# Mutating a nanobody against D-alanyl-D-alanine dipeptidase

The target was D-alanyl-D-alanine dipeptidase from Alcaligenaceae.

Target sequence: MSSPLVVITEQTHGVKIELAYATENNFTGKLIYKHATCVLHQDAEVCLKKAVEHAKRAGLTIVIYDAYRPGKAQQKLWDFLPDDHYVTPPEKGSAHTRGVAIDLGLIDQHGNVLDMGTGFDDMTNLSHTDNADLPPHIVQNRAILLGIMLHAGFKEIKYEWWHYQLPNAFDYPLLDSDLVEVV

Starting nanobody, numbered sequentially along the chain: QVQLVESGGGLVQAGASLRLSCAASGSYDESSVRIVGWYRQAPGKQRELVAAIFPDLPIINYADSVKGRFTISRDRAKNMVYLQMNSLKPEDTAVYYCNFLIMGYVGFSNSWGQGTQVTVSS

Modelled complex:
């Protein structure tokens, strides 16, 4: 049976791909992925295409910071910070390892990343999706992302403004694929 | 931009101690610093974590190979980061790098020093 995983590219999907874990610029300080290969479960890809259409109508471009994360990569994140407040334990399995989660932001028509109040993977409480203490322009930008992603069929989570996943994400099995090669 | 300068490396015998220092300077927002650490790179190998402090969390992380022998510490008032290395082994031979991981507008940014050589002879 063929894998349910599909490769996402800037050309085929009209997104920007800036995978943080394919660089040293992530919370571990180390390269995690050998290559910047962006992959999603086919069900999440359907929703992403809708999200891209909605973003375009608003004059915005989606920038993807992470997507499918192999179990070996999840283990590396856990080994660096073994605290389930911040990293999903490998045995529980992240929605990313099921291929149905995406971490993202928005780029405006001038090429500027919309200010979300914190950067990707900032583990402070200011990154919580419903934080009440943010300036109005940050609240507006997060609301724009929320509207785009919910309309496309994704759901938010409480703890990370950048993270969206399919409804019932944890009903999807953990996937094991070398499409994203781990260092 | 934060600028990092390591010092304190050298040639020592197995079993000896060394203390590495890292001077942090330049313009940066301390409230944006998320991780302060030491990494090392031996010839022909990839750079690896040695020790990391998470300033906003009660967590200090050490590589298994150095637990119990190495201690990371930070003096914020002096903008110094230290690595106390005891019971040194030949396999600790490497260039040691100081690292700040800073949360920027979009995401993390790493700042690295130029490194200091530690050579442990048997």
């Amino acid at each position: 049976m063929s894998s349910p995983l599909v490769v996402i590219t800037e050309q085929t999907h009209g997104v920007k791909i800036e995978l943080a874990y394919a660089t040293e610029n992530n919370f571990t300080g180390k390269l995690i992925y050998k290559h910047a290969t962006c992959v999603l479960h086919q069900d999440a890809e359907v929703c992403l295409k809708k999200a891209v259409e909605h973003a375009k109508r608003a004059g915005l471009t989606i920038v993807i910071y992470d997507a499918y994360r192999p179990g070996k990569a999840q283990q590396k994140l856990w080994d660096f910070l073994p605290d389930d407040h911040y990293v999903t334990p490998p045995e529980k399995g992240s929605a990313h390892t099921r291929g149905v989660a995406i971490d993202l932001g928005l780029i405006d028509q001038h090429g500027n990343v919309l200010d979300m109040g914190t950067g990707f993977d900032d583990m402070t409480n200011l990154s919580h999706t419903d934080n009440a203490d943010l300036p109005p322009h940050i609240v507006q930008n997060r609301a724009i992302l929320l509207g785009i992603m919910l309309h496309a069929g994704f759901k938010e989570i409480k703890y990370e403004w950048w993270h969206y996943q399919l409804p019932n994400a944890f009903d999807y099995p953990l996937l094991d694929s070398d499409l994203v090669e781990v260092v | 931009q934060v600028q990092l300068v390591e010092s304190g490396g050298g040639l020592v015998q197995a079993g000896a101690s060394l203390r590495l220092s890292c001077a942090a300077s330049g313009s940066y927002d301390e409230s944006s610093v998320r991780i302060v650490g030491w990494y090392r790179q031996a010839p022909g190998k990839q750079r690896e974590l040695v020790a990391a402090i998470f300033p906003d969390l009660p967590i200090i992380n050490y590589a298994d190979s150095v637990k119990g022998r190495f201690t990371i510490s930070r003096d914020r008032a002096k903008n110094m980061v230290y690595l106390q290395m005891n019971s040194l082994k030949p396999e600790d031979t490497a260039v040691y790098y100081c690292n700040f991981l800073i949360m920027g507008y979009v995401g993390f940014s790493n700042s690295w020093g130029q490194g200091t050589q530690v050579t442990v002879s048997s």

All structures and effects on binding here were computed, not measured, with each outcome reflecting how a structure prediction model judged the interface.

## Round 1: L57F

L57F in CDR2 reduced predicted binding. Leucine and phenylalanine both rested against target Y86, so the larger ring found no new partner, though the contacts did not explain why it fared worse.

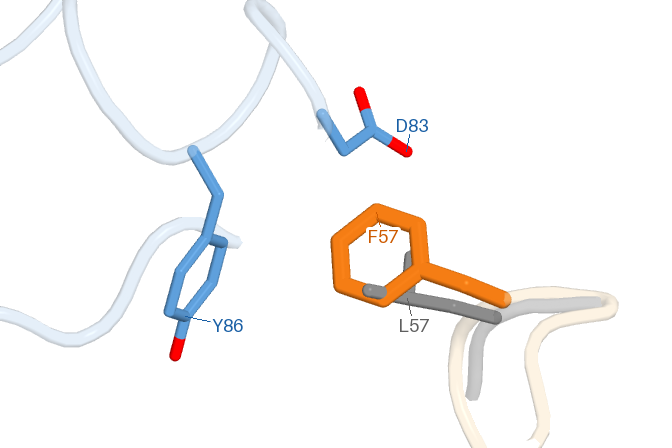
L57F beside target D83 and Y86, with the old side chain gray, the new one orange and target residues blue. The close-ups each come from a single predicted structure, whose polar contacts are dashed; the text counts only contacts that most of the models share.

## Round 2: Y105N

With Y105N in CDR3, predicted binding was essentially unchanged, and the parent sequence was kept. The tyrosine had packed against target V113 and D115 and hydrogen-bonded to their backbone, whereas asparagine only grazed target T118 and G119. Those bonds apparently added little, perhaps because water could satisfy the same groups.

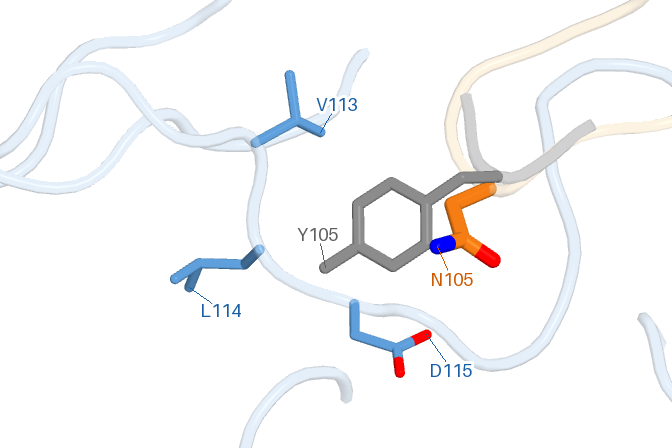
Y105N with target V113, L114 and D115.

## Round 3: F54W, L101F and Y105N

Combining F54W, L101F and Y105N reduced predicted binding. W54 added target F27 and M123 to its contacts with F80 and L81, and F101 extended from target N26 and F27 to T28 and G29. However, binder I35 lost target F80, and N105 made only glancing contacts. Since Y105N alone had been neutral, the enlarged side chains were the likelier cause.

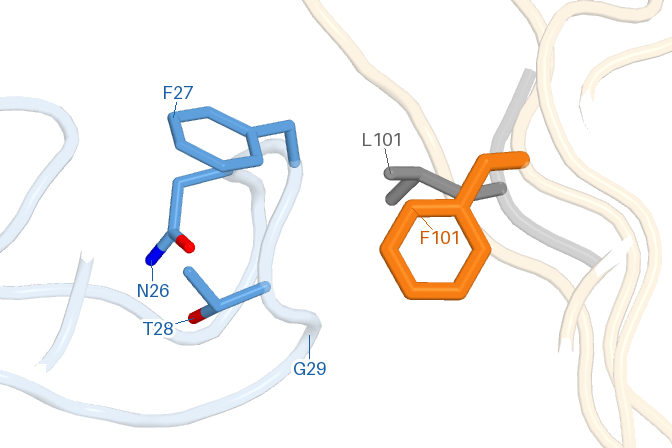
L101F with target N26, F27, T28 and G29.

## Round 4: S32L

S32L in CDR1 improved predicted binding and entered the parent sequence. Neither residue touched the target consistently, and binder L101 lost its packing against target N26, so the contacts offered no explanation. An effect on the loop's conformation was one possibility.

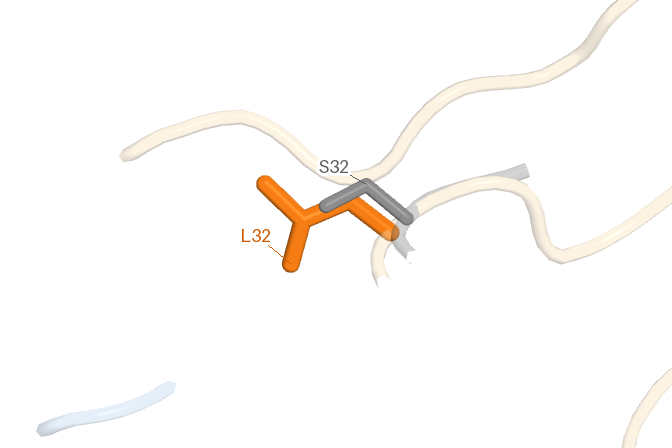
S32L, with no target residue near enough to draw.

## Round 5: F108L and N110K

The CDR3 pair F108L and N110K sharply reduced predicted binding, and the nanobody could no longer be placed reliably. F108 had lain against target N26, F27 and D121, while N110 had hydrogen-bonded to target N25 and the backbone of E24. Losing the ring, introducing a long charged side chain, or both could have disrupted this patch.

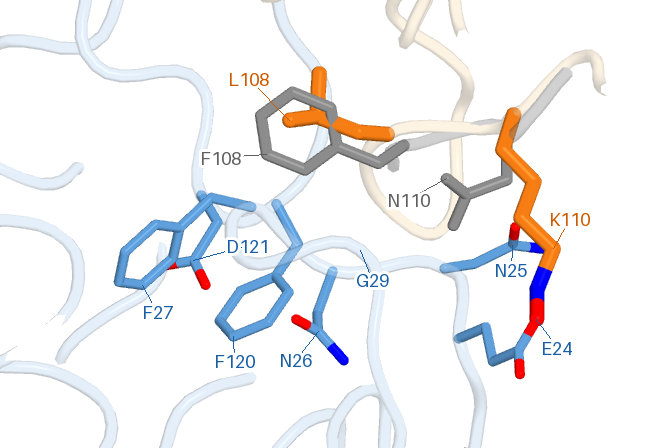
F108L and N110K with target E24, N25, N26, F27 and D121.

## Round 6: D56E and L101F

Together, D56E and L101F greatly reduced predicted binding. Either acid at position 56 merely brushed target T124, and F101 added target N26 to the leucine's F27 and G29. Elsewhere, binder Y39 lost target K30, binder N110 lost its bond to target N25, and binder M103 traded target G119 for T118. The ring may have displaced its neighbours, but its effect was not isolated.

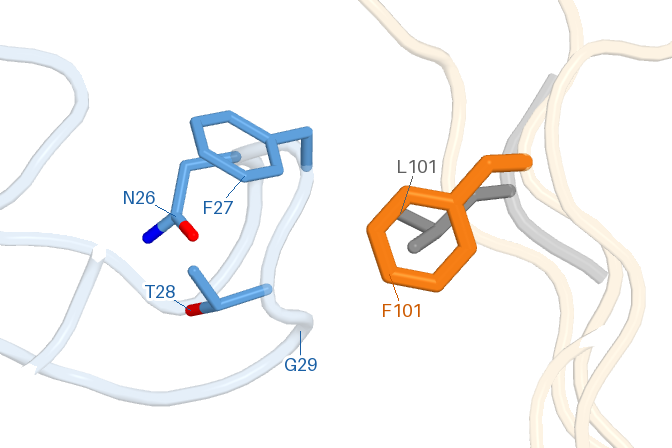
L101F alongside target N26 through G29.

## Round 7: F54H and L101R

F54H with L101R reduced predicted binding. Histidine kept target F80 but lost L81. Arginine gave up the leucine's packing against target F27, lying along T28 and G29 and hydrogen-bonding to the backbone of F27 and T28. The new polar bonds seemingly did not repay the lost hydrophobic contact.

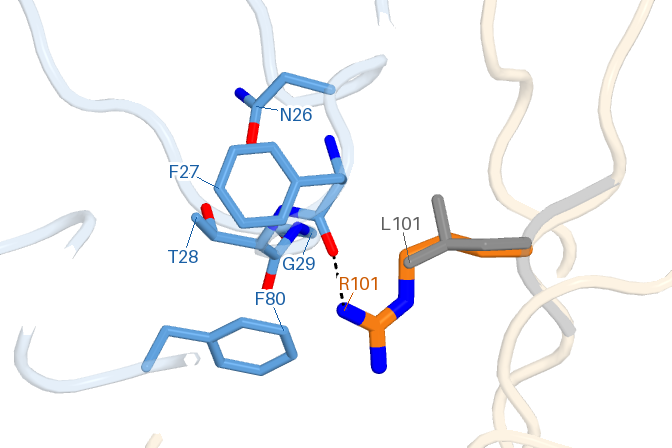
L101R with target N26 through G29 and F80.

## Round 8: V106Q

V106Q in CDR3 lowered predicted binding. Valine had nestled against target Y65 and V113, with a main-chain hydrogen bond to the backbone of F120. Glutamine bonded to target E18 but kept only V113 of the old partners, and binder Y105 lost its bonds to the target backbone. A compact hydrophobic residue probably seated this loop better.

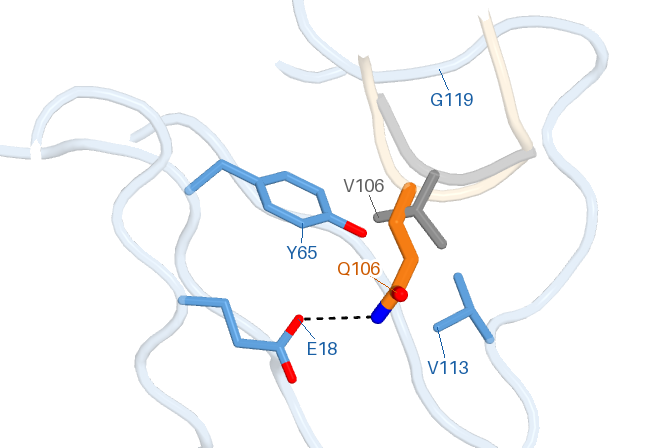
V106Q with target E18, Y65, V113 and G119.

## Round 9: Y105T

Y105T left predicted binding about the same and was not adopted. Like asparagine, threonine let go of target V113 and D115 and only skimmed T118 and G119, again suggesting that the tyrosine's contacts were dispensable.

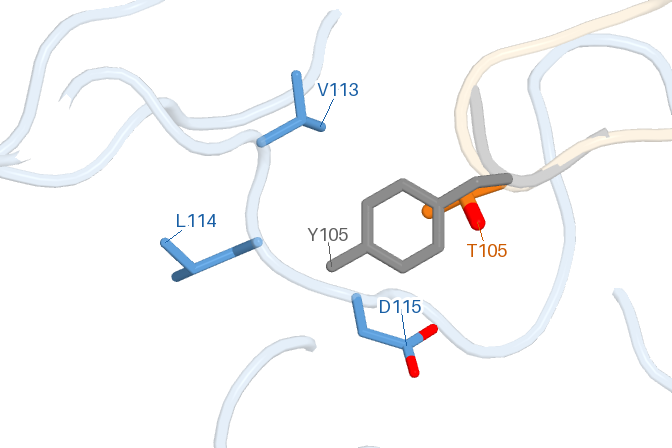
Y105T with target V113, L114 and D115.

## Round 10: Y105R and N110S

With Y105R and N110S, predicted binding improved, and both were carried forward. Arginine replaced the tyrosine's hydrogen bonds with a salt bridge to target D115. Serine kept the main-chain bond to target N25 but lost the one to E24, which now bonded to binder W112. Binder I35 lost target F80. Either the charge pairing or the rearrangement around target E24 could have supplied the gain.

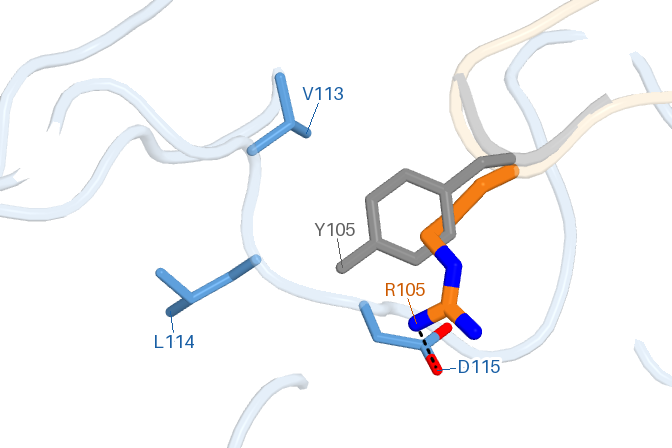
Y105R with target V113, L114 and D115.

## Round 11: R34L

R34L in CDR1 reduced predicted binding severely. The arginine had formed a salt bridge with target D122 and leaned on T124. Leucine offered that carboxylate no charge to pair with, which may be why no dependable binding orientation emerged.

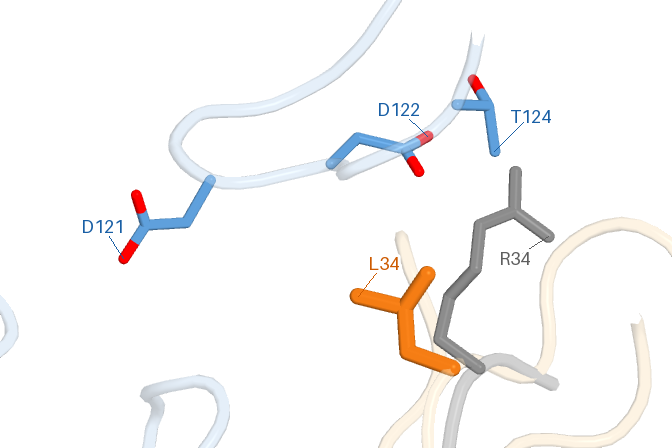
R34L laid onto the earlier design's pose, with target D121, D122 and T124.

## Round 12: L57H and N61G

After L57H and N61G in CDR2, predicted binding was much reduced. Histidine still met target Y86, but glycine lost the asparagine's hydrogen bonds to the backbone of target D79 and F80. Contacts gained elsewhere, with target F80, G29 and E24, did not compensate. The missing amide was a plausible cause, although a more polar residue at 57 may also have hurt.

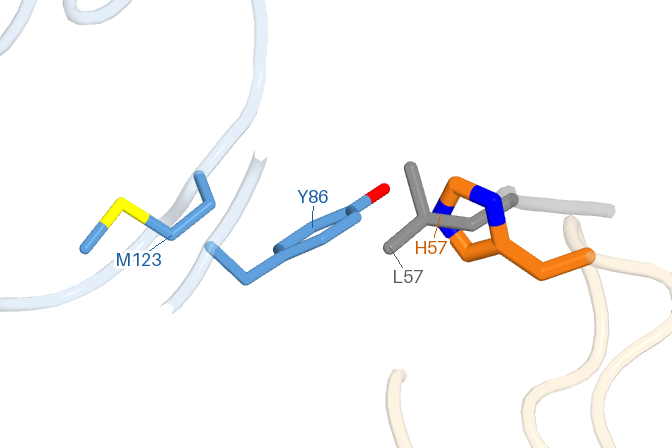
L57H with target Y86 and M123.

## Round 13: R34Y

R34Y strongly reduced predicted binding and left the nanobody's placement uncertain. Tyrosine offered bulk and a hydroxyl, but, like leucine, could not form the salt bridge to target D122. The two results pointed to a need for arginine's charge, and perhaps its reach.

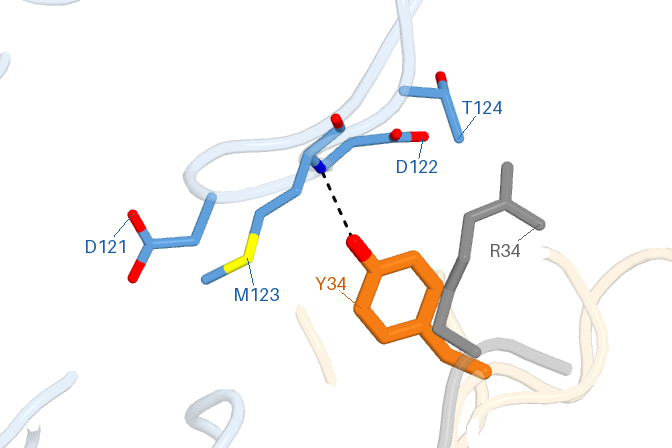
R34Y with target D121, D122, M123 and T124.

## Round 14: I59L, R105Y and G107F

I59L, R105Y and G107F together improved predicted binding, giving a new parent sequence. Where glycine had hardly reached target G119 and F120, F107 packed against target E18, A20, Y65 and F120. Y105 exchanged the salt bridge for its original contacts with target V113 and D115, while L59 lost target Y86 and only grazed L81.

Binder I35 also moved from target F27 to F80, binder L101 gained target T28, and binder F108 lost target N25. Covering a largely hydrophobic patch with the new ring was the most appealing explanation, but G107F was never tested alone.

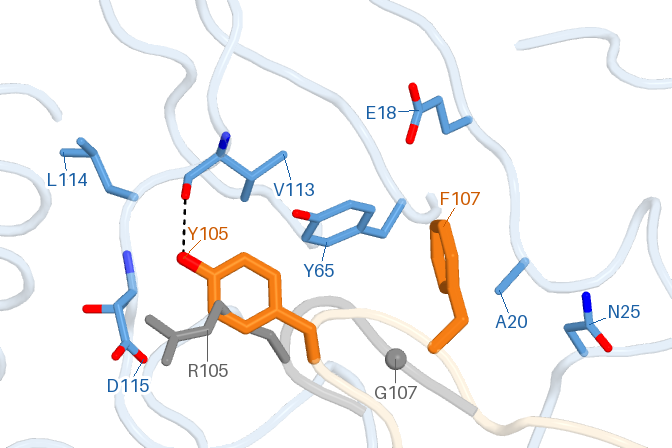
R105Y and G107F with target E18, A20, Y65, V113 and D115.

## Round 15: F54I, N99P and F108L

F54I, N99P and F108L caused a large drop in predicted binding. The nanobody shifted: I54 left target F80 and L81 for Y86, and binder Y39 switched its hydrogen bond from the backbone of target T28 to that of F80. L108 retained target F27 and D121 but met N26 through a backbone bond instead of packing. Position 99 had no stable contact before or after, though proline could have distorted the base of CDR3.

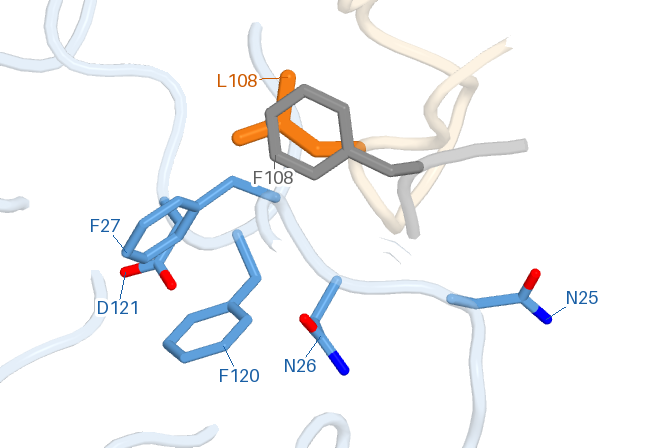
F108L with target N25, N26, F27, F120 and D121.

## Round 16: F54Y, M103L and S109F

With F54Y, M103L and S109F, predicted binding fell steeply, and no convincing complex was modelled. Previously, F54 had covered target F80 and L81, M103 had lain against target G119 and D122, and S109 had just reached target N25. An added hydroxyl, a branched side chain or a bulky ring might each have spoiled the fit.

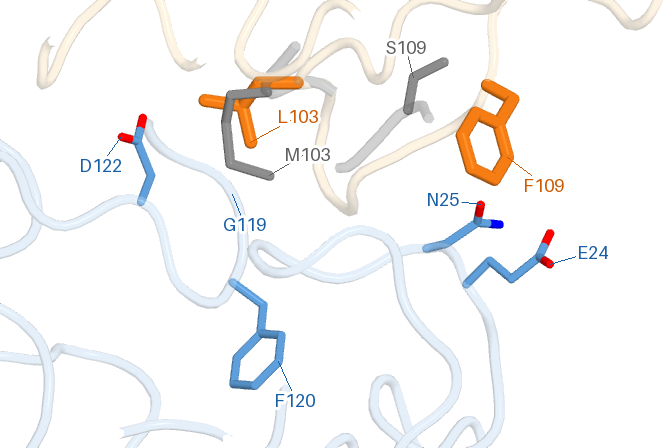
M103L and S109F with target E24, N25, G119, F120 and D122.

## Round 17: F54P

F54P greatly reduced predicted binding. Proline lost target F80 and scarcely touched L81. New contacts from binder R47, A52 and D56 to target K30, F80 and Y86, respectively, did not make up for it. Removing the aromatic surface probably mattered, and proline may also have strained the backbone.

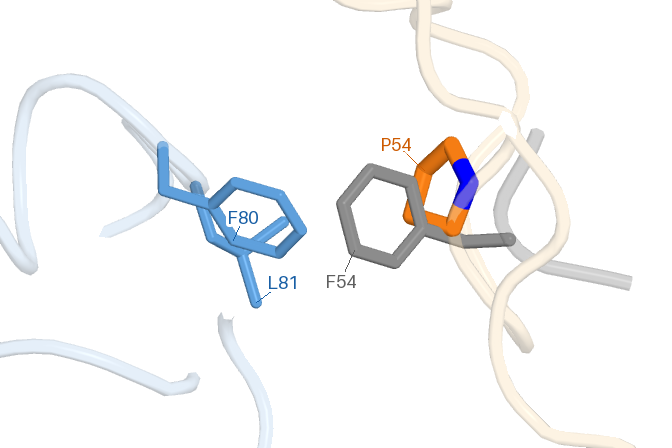
F54P with target F80 and L81.

## The design with S32L, I59L, G107F and N110S

The best design came from round 14, with a confidently modelled interface and predicted binding much improved over the start. It carried S32L, I59L, G107F and N110S, with position 105 back to tyrosine.

Final sequence: QVQLVESGGGLVQAGASLRLSCAASGSYDESLVRIVGWYRQAPGKQRELVAAIFPDLPLINYADSVKGRFTISRDRAKNMVYLQMNSLKPEDTAVYYCNFLIMGYVFFSSSWGQGTQVTVSS

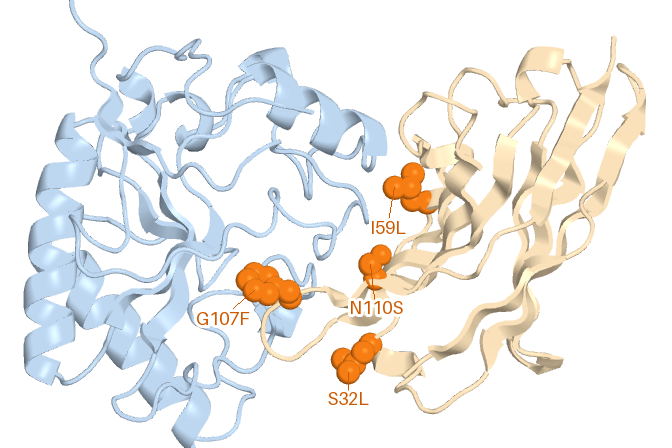
The final complex, with the target pale blue, the binder pale orange and side chains that differ from the start as orange spheres.

## What this target wants from a binder

On the evidence of single mutations, the predictions favored arginine at binder position 34 opposite target D122, phenylalanine at 54 against target F80 and L81, and a compact valine at 106 against target Y65 and V113. They also preferred leucine to phenylalanine at 57 and to serine at 32, for reasons the contacts did not reveal.

On the weaker evidence of combined mutations, they favored phenylalanines at binder positions 107 and 108, facing target Y65 and F120 and target F27, respectively. Asparagine at 61 appeared to suit the target backbone at D79 and F80, and leucine at 101 the loop at target T28 and G29. Binder position 105 tolerated varied side chains, and 110 accepted serine.

The predictions argued against removing the charge at binder position 34, placing a longer polar residue at 106, or introducing proline at 54. Every variant that replaced binder F54, L101 or F108 fared worse, though mostly alongside other mutations, and even when the new side chain touched more of the target.